The starting design is a helical minibinder of 63 residues, set against a DUF1934 domain-containing protein from Legeriomycetaceae. All structures and binding effects described here are computed, and only experiments could confirm them.

Target sequence, possibly one domain of the protein: MENLITVQGMALLEEGESDVVALVFRILGNAKKEYRNGYYVTSESYSVNGKAHVTVQVVRDNQYRMLVIKCIKGVSEIKRGRISLIGYMSEYDYPNGMLICGQYSEFYTLDTKDKNAVPVGGSAFNNSTQISLVVETVARM

Starting design: MTVEERHAIQRKWARKQIAIKEKERKGEGKKISSDDLVELFDFMDENGADDDVIYEVLLEFMQ

Structure prediction before any mutation:
Amino acid sequence: MENLITVQGMALLEEGESDVVALVFRILGNAKKEYRNGYYVTSESYSVNGKAHVTVQVVRDNQYRMLVIKCIKGVSEIKRGRISLIGYMSEYDYPNGMLICGQYSEFYTLDTKDKNAVPVGGSAFNNSTQISLVVETVARM
Amino acid sequence: MTVEERHAIQRKWARKQIAIKEKERKGEGKKISSDDLVELFDFMDENGADDDVIYEVLLEFMQ
């Protein structure tokens, strides 16, 4: 399981943002955040200034926003991705956030007092070597 | 010009761009959205501001 996810993660690095979405769905499946467990998982691809935005939303029982995931092409877009994720979490009250490309994941939590999304300490991961920790982090949400 | 001097100019300009957008949205009865923040990022990048400076200024604004 870990080797399969790792291999697919490496292959997704070669094919861009849409392949990162495939990785995300495999992570969610392994974390049991899927339809048969009461989760609605949607993905959106839209353009801002001619650049694609890929967002995956995880909502429990079609009511409780749980996790928003911003997919980026690679680490060169990490700062742009962080701005997008932090802003989205605050705007829509997602308590958990994830920024991901094929190689890299990092996680955010929303401070409900001031609606400010902050990084979760110790939760920036290399997807190739730490995919089990990525899955476990999502599973605990 | 030094890197520090260039960054100081960029920060001042970037804060001005955010203020302009904020005033525009306030006139519409709205707040700056997450999409607006990404548009501001891309605009600043296209105008040659360093990504580190853009990131710091936008993050500061959001906090």
């Amino acid at each position: 399981m870990e080797n399969l996810i790792t291999v697919q993660g490496m292959a997704l690095l070669e094919e861009g943002e849409s392949d990162v979405v495939a990785l995300v769905f495999r992570i969610l499946g392994n974390a049991k955040k899927e339809y048969r467990n009461g989760y609605y998982v949607t993905s959106e691809s839209y353009s801002v200034n001619g650049k694609a935005h890929v967002t995956v939303q995880v909502v429990r029982d079609n009511q409780y926003r749980m996790l928003v995931i911003k997919c980026i092409k690679g680490v060169s877009e990490i700062k742009r991705g962080r701005i997008s994720l932090i802003g989205y979490m605050s705007e829509y009250d997602y308590p958990n956030g994830m920024l991901i490309c094929g190689q890299y994941s990092e996680f955010y939590t929303l401070d409900t007092k001031d609606k400010n999304a902050v990084p979760v300490g110790g939760s920036a991961f290399n997807n190739s070597t730490q995919i089990s920790l990525v899955v476990e982090t999502v599973a605990r949400m | 010009m030094t890197v520090e001097e260039r960054h100081a100019i960029q920060r001042k300009w970037a804060r001005k761009q955010i203020a302009i957008k904020e005033k525009e949205r306030k006139g519409e009865g709205k707040k700056i959205s997450s999409d607006d923040l990404v548009e501001l990022f891309d605009f600043m990048d296209e105008n040659g501001a360093d990504d580190d400076v853009i990131y710091e200024v936008l993050l500061e604004f959001m906090q």

The binder lays its second and third helices along a target helix and the neighbouring strands. On helix 2, Ser34 rests against target Gly87 and Tyr88 and hydrogen-bonds to target Glu91, while Asp35 hydrogen-bonds to target Tyr46. Binder Val38 meets target His53 and Ser84, and binder Phe41 lies on target Lys79 and Arg80. Binder Asp42 forms salt bridges with target Lys51 and Arg80 and a hydrogen bond with target Asn49.

On binder helix 3, Asp52 pairs with target Lys79, and Tyr55 covers target Lys79, Arg82 and Ile83. Binder Leu58 and Met62 also touch target Ile83, with Met62 reaching target Ile86. This design is the first running best, and every mutation is made in the binder.

## Step 1: Position 51

Mutating Asp51 to Glu is predicted to improve binding. On helix 3, the aspartate only grazes target Lys79. Glutamate keeps the charge, reaches one carbon further and also brushes target Ser76. Meanwhile binder Phe41 and Leu59 gain contact with target Ile83, so the benefit may come from a snugger fit around that residue. This variant becomes the running best.

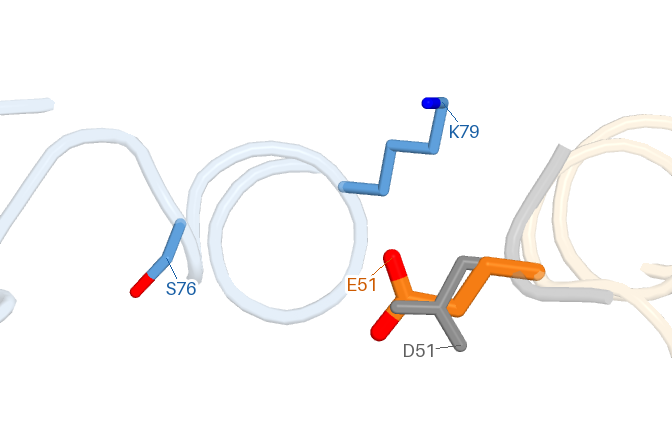
Asp51 to Glu near target Ser76 and Lys79, with the old side chain gray, the new one orange and target residues blue. Throughout, dashed lines are the polar contacts of just the one model drawn; some don't hold up in repeat predictions, and the text doesn't count them.

## Step 2: Position 57

Changing Val57 to Ala leaves predicted binding about the same. Neither side chain makes lasting contact with the target, which probably explains why trimming this helix 3 residue matters so little. The running best keeps valine.

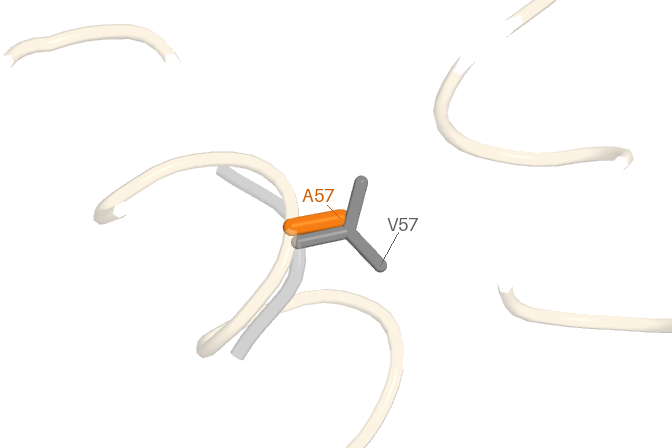
Val57 to Ala, with no target residue near enough to draw.

## Step 3: Position 59

With Leu59 mutated to Val, the design is less likely to bind, by the model. Leucine reaches from helix 3 to rest on target Ile83, whereas the shorter valine hardly meets it. Being hydrophobic seems insufficient here without the length to span the gap, and Leu59 stays.

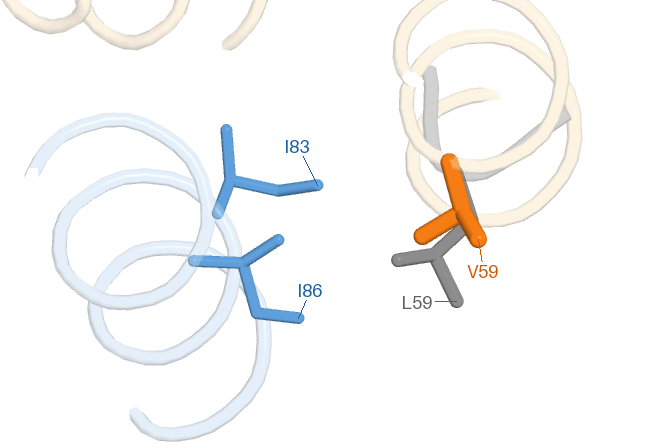
Leu59 to Val beside target Ile83 and Ile86.

## Step 4: Positions 34, 46 and 58

Together, Ser34 to Pro, Glu46 to Gln and Leu58 to Asn are predicted to impair binding severely. The model cannot place this variant reliably, so only the old contacts offer clues. Proline lacks serine's hydroxyl and backbone NH, likely disrupting the bonding to target Glu91, and asparagine brings a polar group where leucine meets target Ile83. Glu46 only skims target Asn49. No single mutation can be blamed, and none is kept.

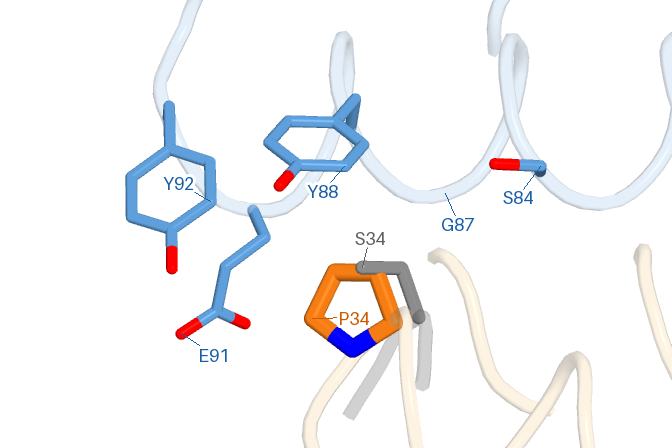
Ser34 to Pro among target Gly87, Tyr88 and Glu91.

## Step 5: Position 25

Arg25 to Lys makes the design about as likely to bind as the running best, by the model. The swap preserves a positive charge on helix 1, where neither residue steadily engages the target. It is not carried forward.

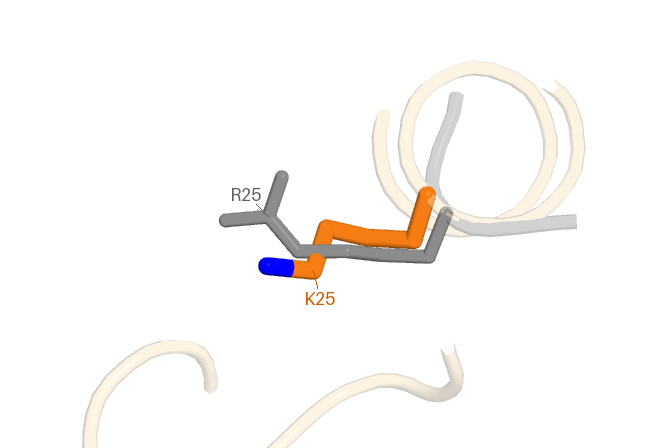
Arg25 to Lys, too far from the target for any of its residues to appear.

## Step 6: Positions 34, 41 and 51

A variant combining Ser34 to His, Phe41 to Asp and Glu51 to Trp is far less likely to bind, by the model. It has no dependable bound arrangement and is dropped. Phe41 had covered target Lys79, Arg80 and Ile83, and a small charged aspartate is a poor replacement for that ring, even beside basic residues. Histidine may also crowd target Gly87 and Tyr88, while tryptophan removes a negative charge near target Lys79.

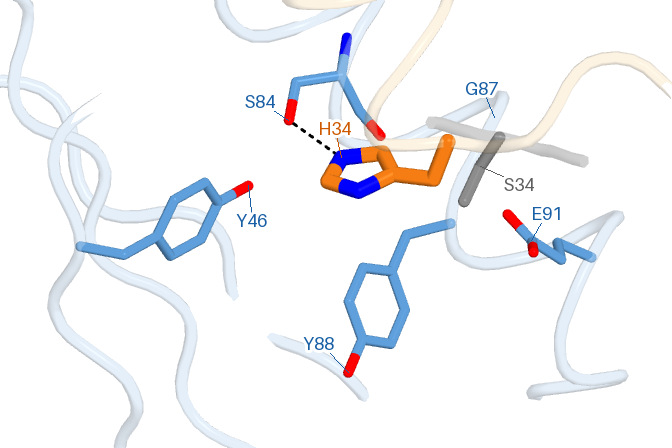
Ser34 to His with target Tyr46, Gly87, Tyr88 and Glu91.

## Step 7: Positions 33, 41 and 45

Mutating Ser33 to Ile, Phe41 to Tyr and Asp45 to Asn is predicted to impair binding. In the loop before helix 2, isoleucine touches target Glu91 more fully than serine does. Tyrosine retains the ring's contacts with target Lys79, Arg80 and Ile83, and asparagine loses a faint contact with target Lys51. These modest shifts do not clearly explain the decline, and the running best is unchanged.

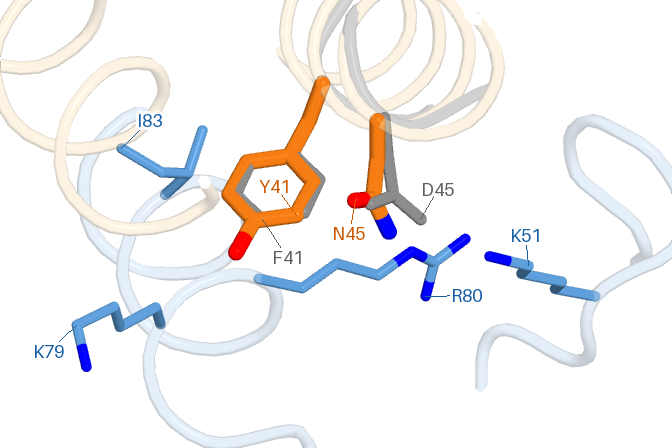
Phe41 to Tyr and Asp45 to Asn near target Lys51, Lys79, Arg80 and Ile83.

## Step 8: Serine at 42

Asp42 to Ser leaves the design much less likely to bind, by the model. In the running best, this helix 2 aspartate forms a salt bridge with target Arg80. Short, neutral serine cannot do so, and no trustworthy complex emerges. Because the mutation comes alone, it points directly to the importance of Asp42, which stays.

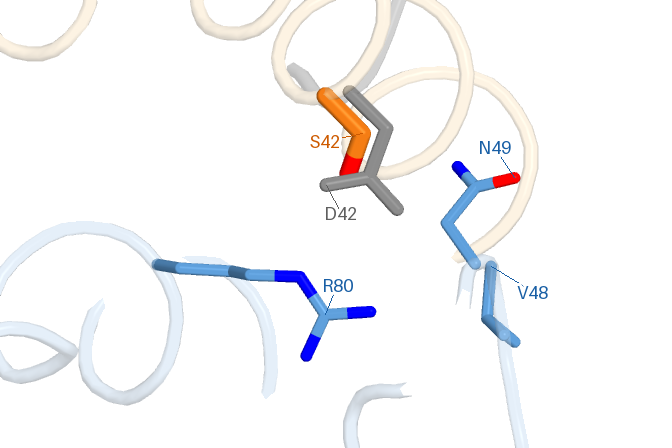
Asp42 to Ser, overlaid on the earlier design's pose, near target Val48, Asn49 and Arg80.

## Step 9: Positions 42, 46 and 51

The combination of Asp42 to Glu, Glu46 to Asp and Glu51 to Lys is predicted to impair binding greatly. Its placement on the target is uncertain, and it is set aside. Glutamate keeps the charge facing target Arg80 but may be too long to pair well. Lysine could also repel target Lys79, and shortening Glu46 may lose its light touch on target Asn49. These possibilities cannot be separated.

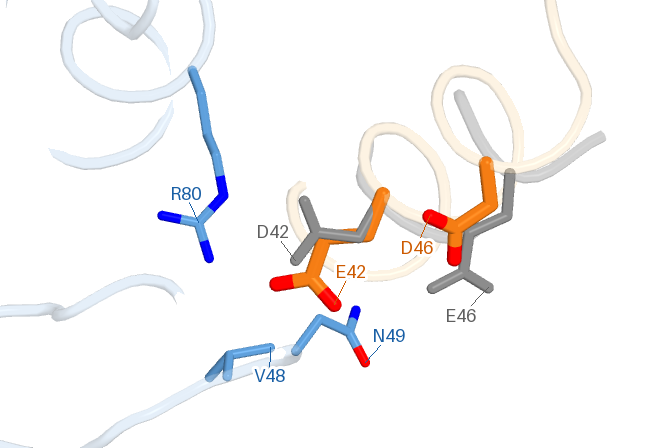
Asp42 to Glu and Glu46 to Asp, superimposed on the earlier pose, with target Val48, Asn49 and Arg80.

## Step 10: Tryptophan at 42

Mutating Asp42 to Trp is predicted to impair binding sharply. The bulky, uncharged ring cannot replace the salt bridge to target Arg80 and may not fit the space. The model settles on no convincing complex, and the mutation is discarded.

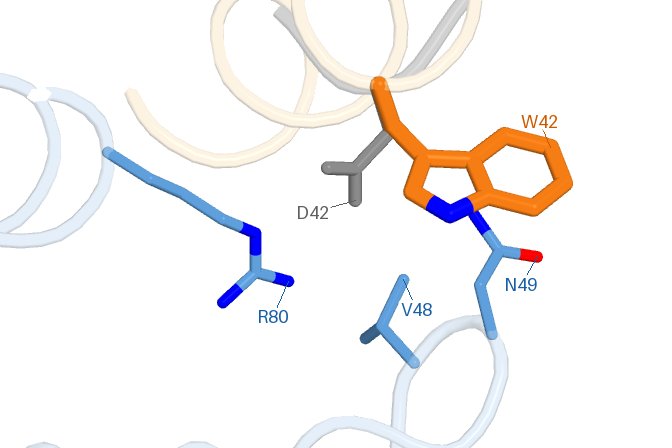
Asp42 to Trp, placed on the earlier pose, beside target Val48, Asn49 and Arg80.

## Step 11: Asparagine at 42

After Asp42 to Asn, the design is far less likely to bind, by the model. Asparagine nearly matches aspartate in size and can still hydrogen-bond, yet the variant has no reliable position on the target. This close comparison suggests that the negative charge facing target Arg80 is what counts. Aspartate is retained.

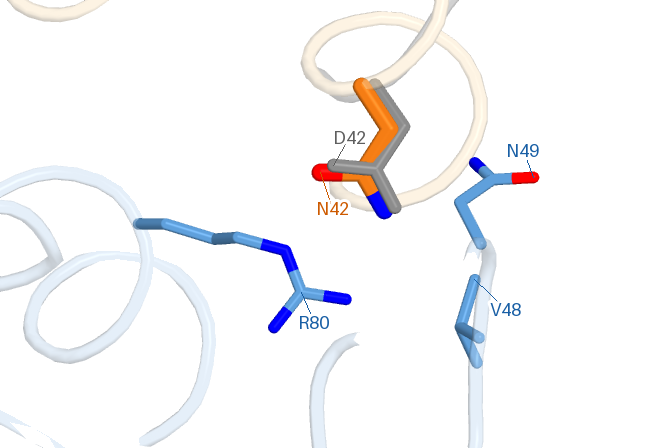
Asp42 to Asn, overlaid on the earlier pose, with target Val48, Asn49 and Arg80.

## Step 12: Positions 35, 38 and 55

Asp35 to Glu, Val38 to Ile and Tyr55 to Glu are jointly predicted to impair binding heavily. The new contacts cannot be read with confidence. Lengthening Asp35 may disturb its hydrogen bond to target Tyr46, and isoleucine may crowd valine's spot against target His53, Arg80 and Ser84. The ring over target Lys79, Arg82 and Ile83 also goes. Any of these could contribute, and the variant is dropped.

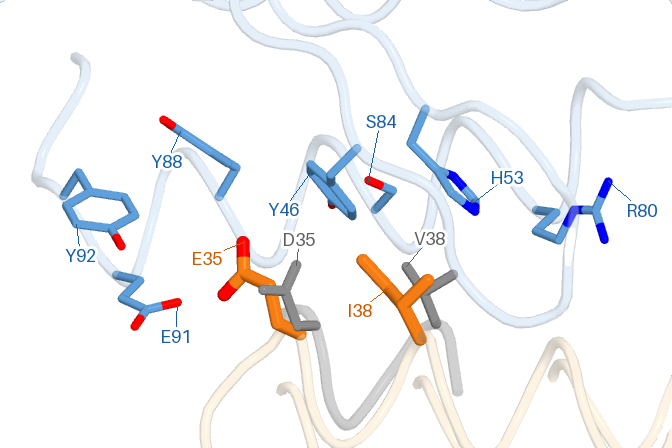
Val38 to Ile and Asp35 to Glu among target Tyr46, His53, Arg80 and Ser84.

## Step 13: Positions 33, 46 and 59

With Ser33 to Lys, Glu46 to Ser and Leu59 to Tyr, the design is much less likely to bind, by the model. Lysine leans on target Glu91, and serine gives up a marginal contact with target Asn49. Tyrosine rests on target Ile86 in place of Ile83. Leaving Ile83 may be costly, as the valine in step 3 also suggests, but that change is not isolated here. The running best stands.

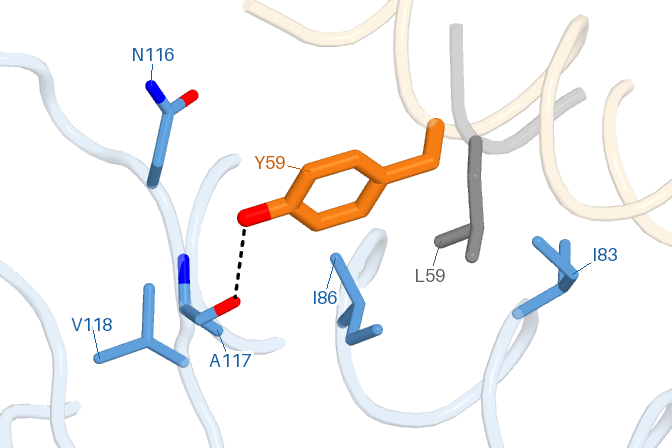
Leu59 to Tyr near target Ile83, Ile86 and Asn116.

## Step 14: Positions 34, 35 and 51

Changing Ser34 to Ala, Asp35 to Asn and Glu51 to Gln is predicted to impair binding severely. Sizes change little, but the mutations remove a hydroxyl beside target Glu91 and negative charges near target Tyr46 and Lys79. The variant cannot be docked with confidence, which suggests that shape alone does not hold this interface together. None is adopted.

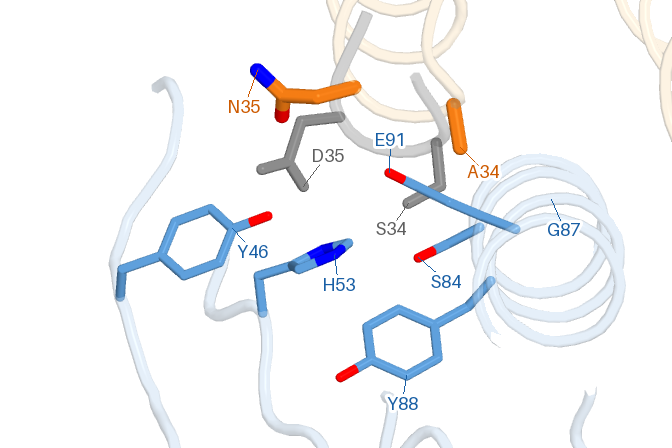
Ser34 to Ala and Asp35 to Asn, laid over the earlier pose, near target Tyr46, Gly87, Tyr88 and Glu91.

## Step 15: Positions 46, 52 and 55

Glu46 to Leu, Asp52 to Met and Tyr55 to Asp make the design far less likely to bind, by the model. No clear binding mode remains, and the set is discarded. Methionine cannot keep the salt bridge to target Lys79, and aspartate may be too short to engage the surface that tyrosine covers. Leucine also puts a greasy group near polar target Asn49. Each one's share is unknown.

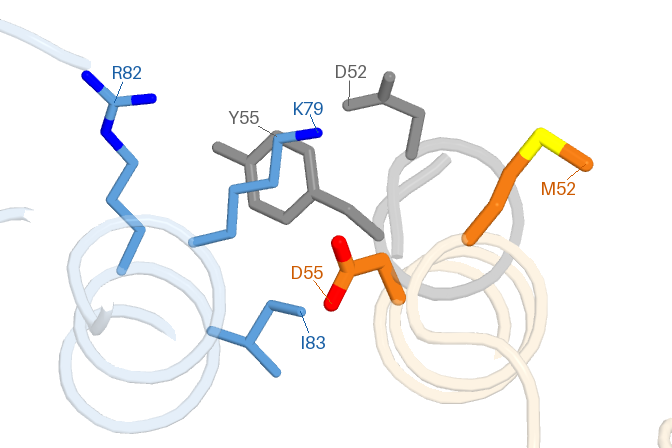
Tyr55 to Asp and Asp52 to Met facing target Lys79, Arg82 and Ile83.

## Step 16: Positions 42, 52 and 58

Combining Asp42 to Asn, Asp52 to Trp and Leu58 to Asn is predicted to impair binding greatly. The variant lacks the charged partners of target Arg80 and Lys79 and a hydrophobic partner of target Ile83, and its placement is unresolved. Asp42 to Asn alone gives a large predicted loss in step 11, so little can be learned about the other two. None is kept.

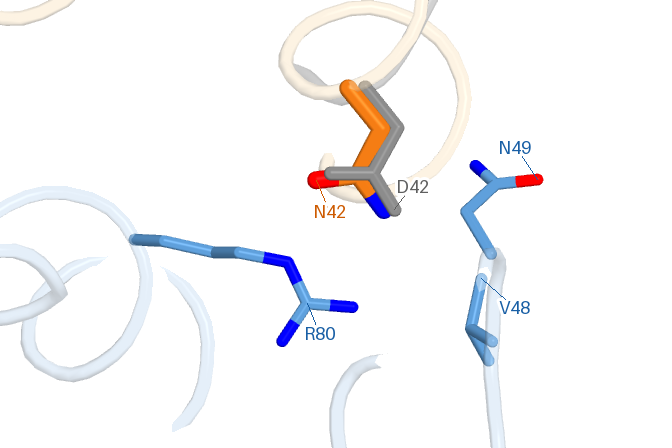
Asp42 to Asn in this variant, set on the earlier pose, near target Val48, Asn49 and Arg80.

## Step 17: Positions 45, 49 and 55

With Asp45 to Lys, Ala49 to Val and Tyr55 to Glu, the design is more likely to bind, by the model. Glu55 gives up tyrosine's contact with target Ile83 but stays against target Lys79 and forms a salt bridge with target Arg82. Lys45 loses aspartate's faint contact with target Lys51, the binder's loop position 49 still makes no lasting contact, and binder Val38 parts from target His53.

The new salt bridge is a plausible source of the gain, although no variant tests it alone and the same mutation belongs to the unfavorable set in step 12. All three mutations enter the running best.

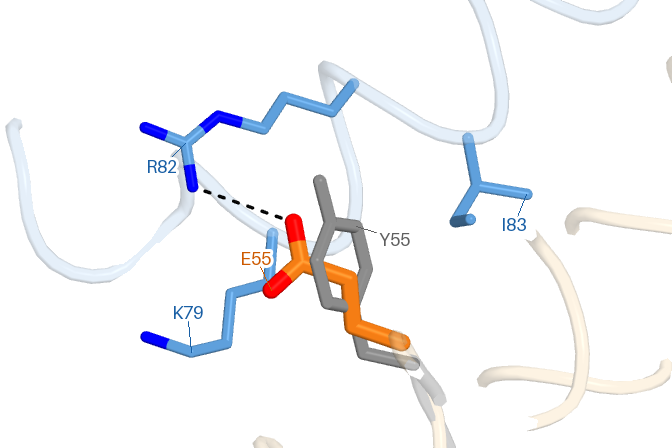
Tyr55 to Glu beside target Lys79, Arg82 and Ile83.

## The overall best design

The best design carries Asp45 to Lys, Ala49 to Val, Asp51 to Glu and Tyr55 to Glu. By the model, it is far more likely to bind than the starting design, and its interface is predicted with confidence.

Final design: MTVEERHAIQRKWARKQIAIKEKERKGEGKKISSDDLVELFDFMKENGVDEDVIEEVLLEFMQ

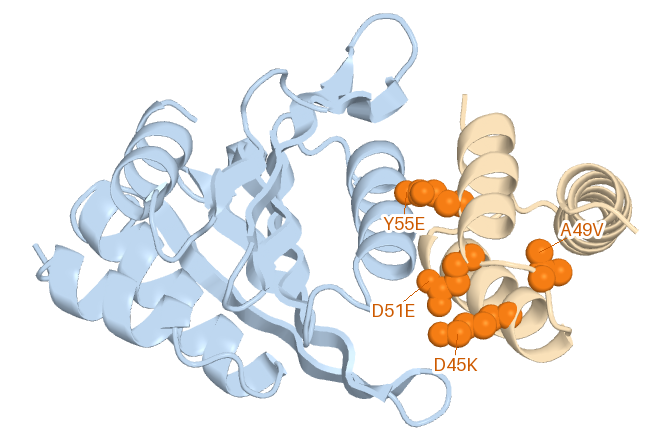
The final complex, with the target pale blue, the binder pale orange and the side chains that differ from the start as orange spheres.

## What this target wants

The predictions favor acidic side chains facing the target's basic helix: binder Asp42 for target Arg80, binder Asp52 for target Lys79 and binder Glu55 for target Arg82. The evidence is firmest at position 42, where serine, asparagine and tryptophan each cause a large predicted loss.

They also favor hydrophobic cover around target Ile83, supplied by binder Phe41, Leu58, Leu59 and Met62, with Val38 nearby against target Val48, Arg80 and Ser84. Small polar residues, Ser34 and Asp35, provide hydrogen bonds to target Glu91 and Tyr46. Apart from Leu59, these preferences rest on modelled contacts or combined mutations.

The clearest things to avoid are neutralizing Asp42 and shortening Leu59. With less certainty, the predictions also disfavor polar residues at binder positions 41 and 58, loss of the charge at 52, and changes that disturb the hydrogen bonds at 34 and 35.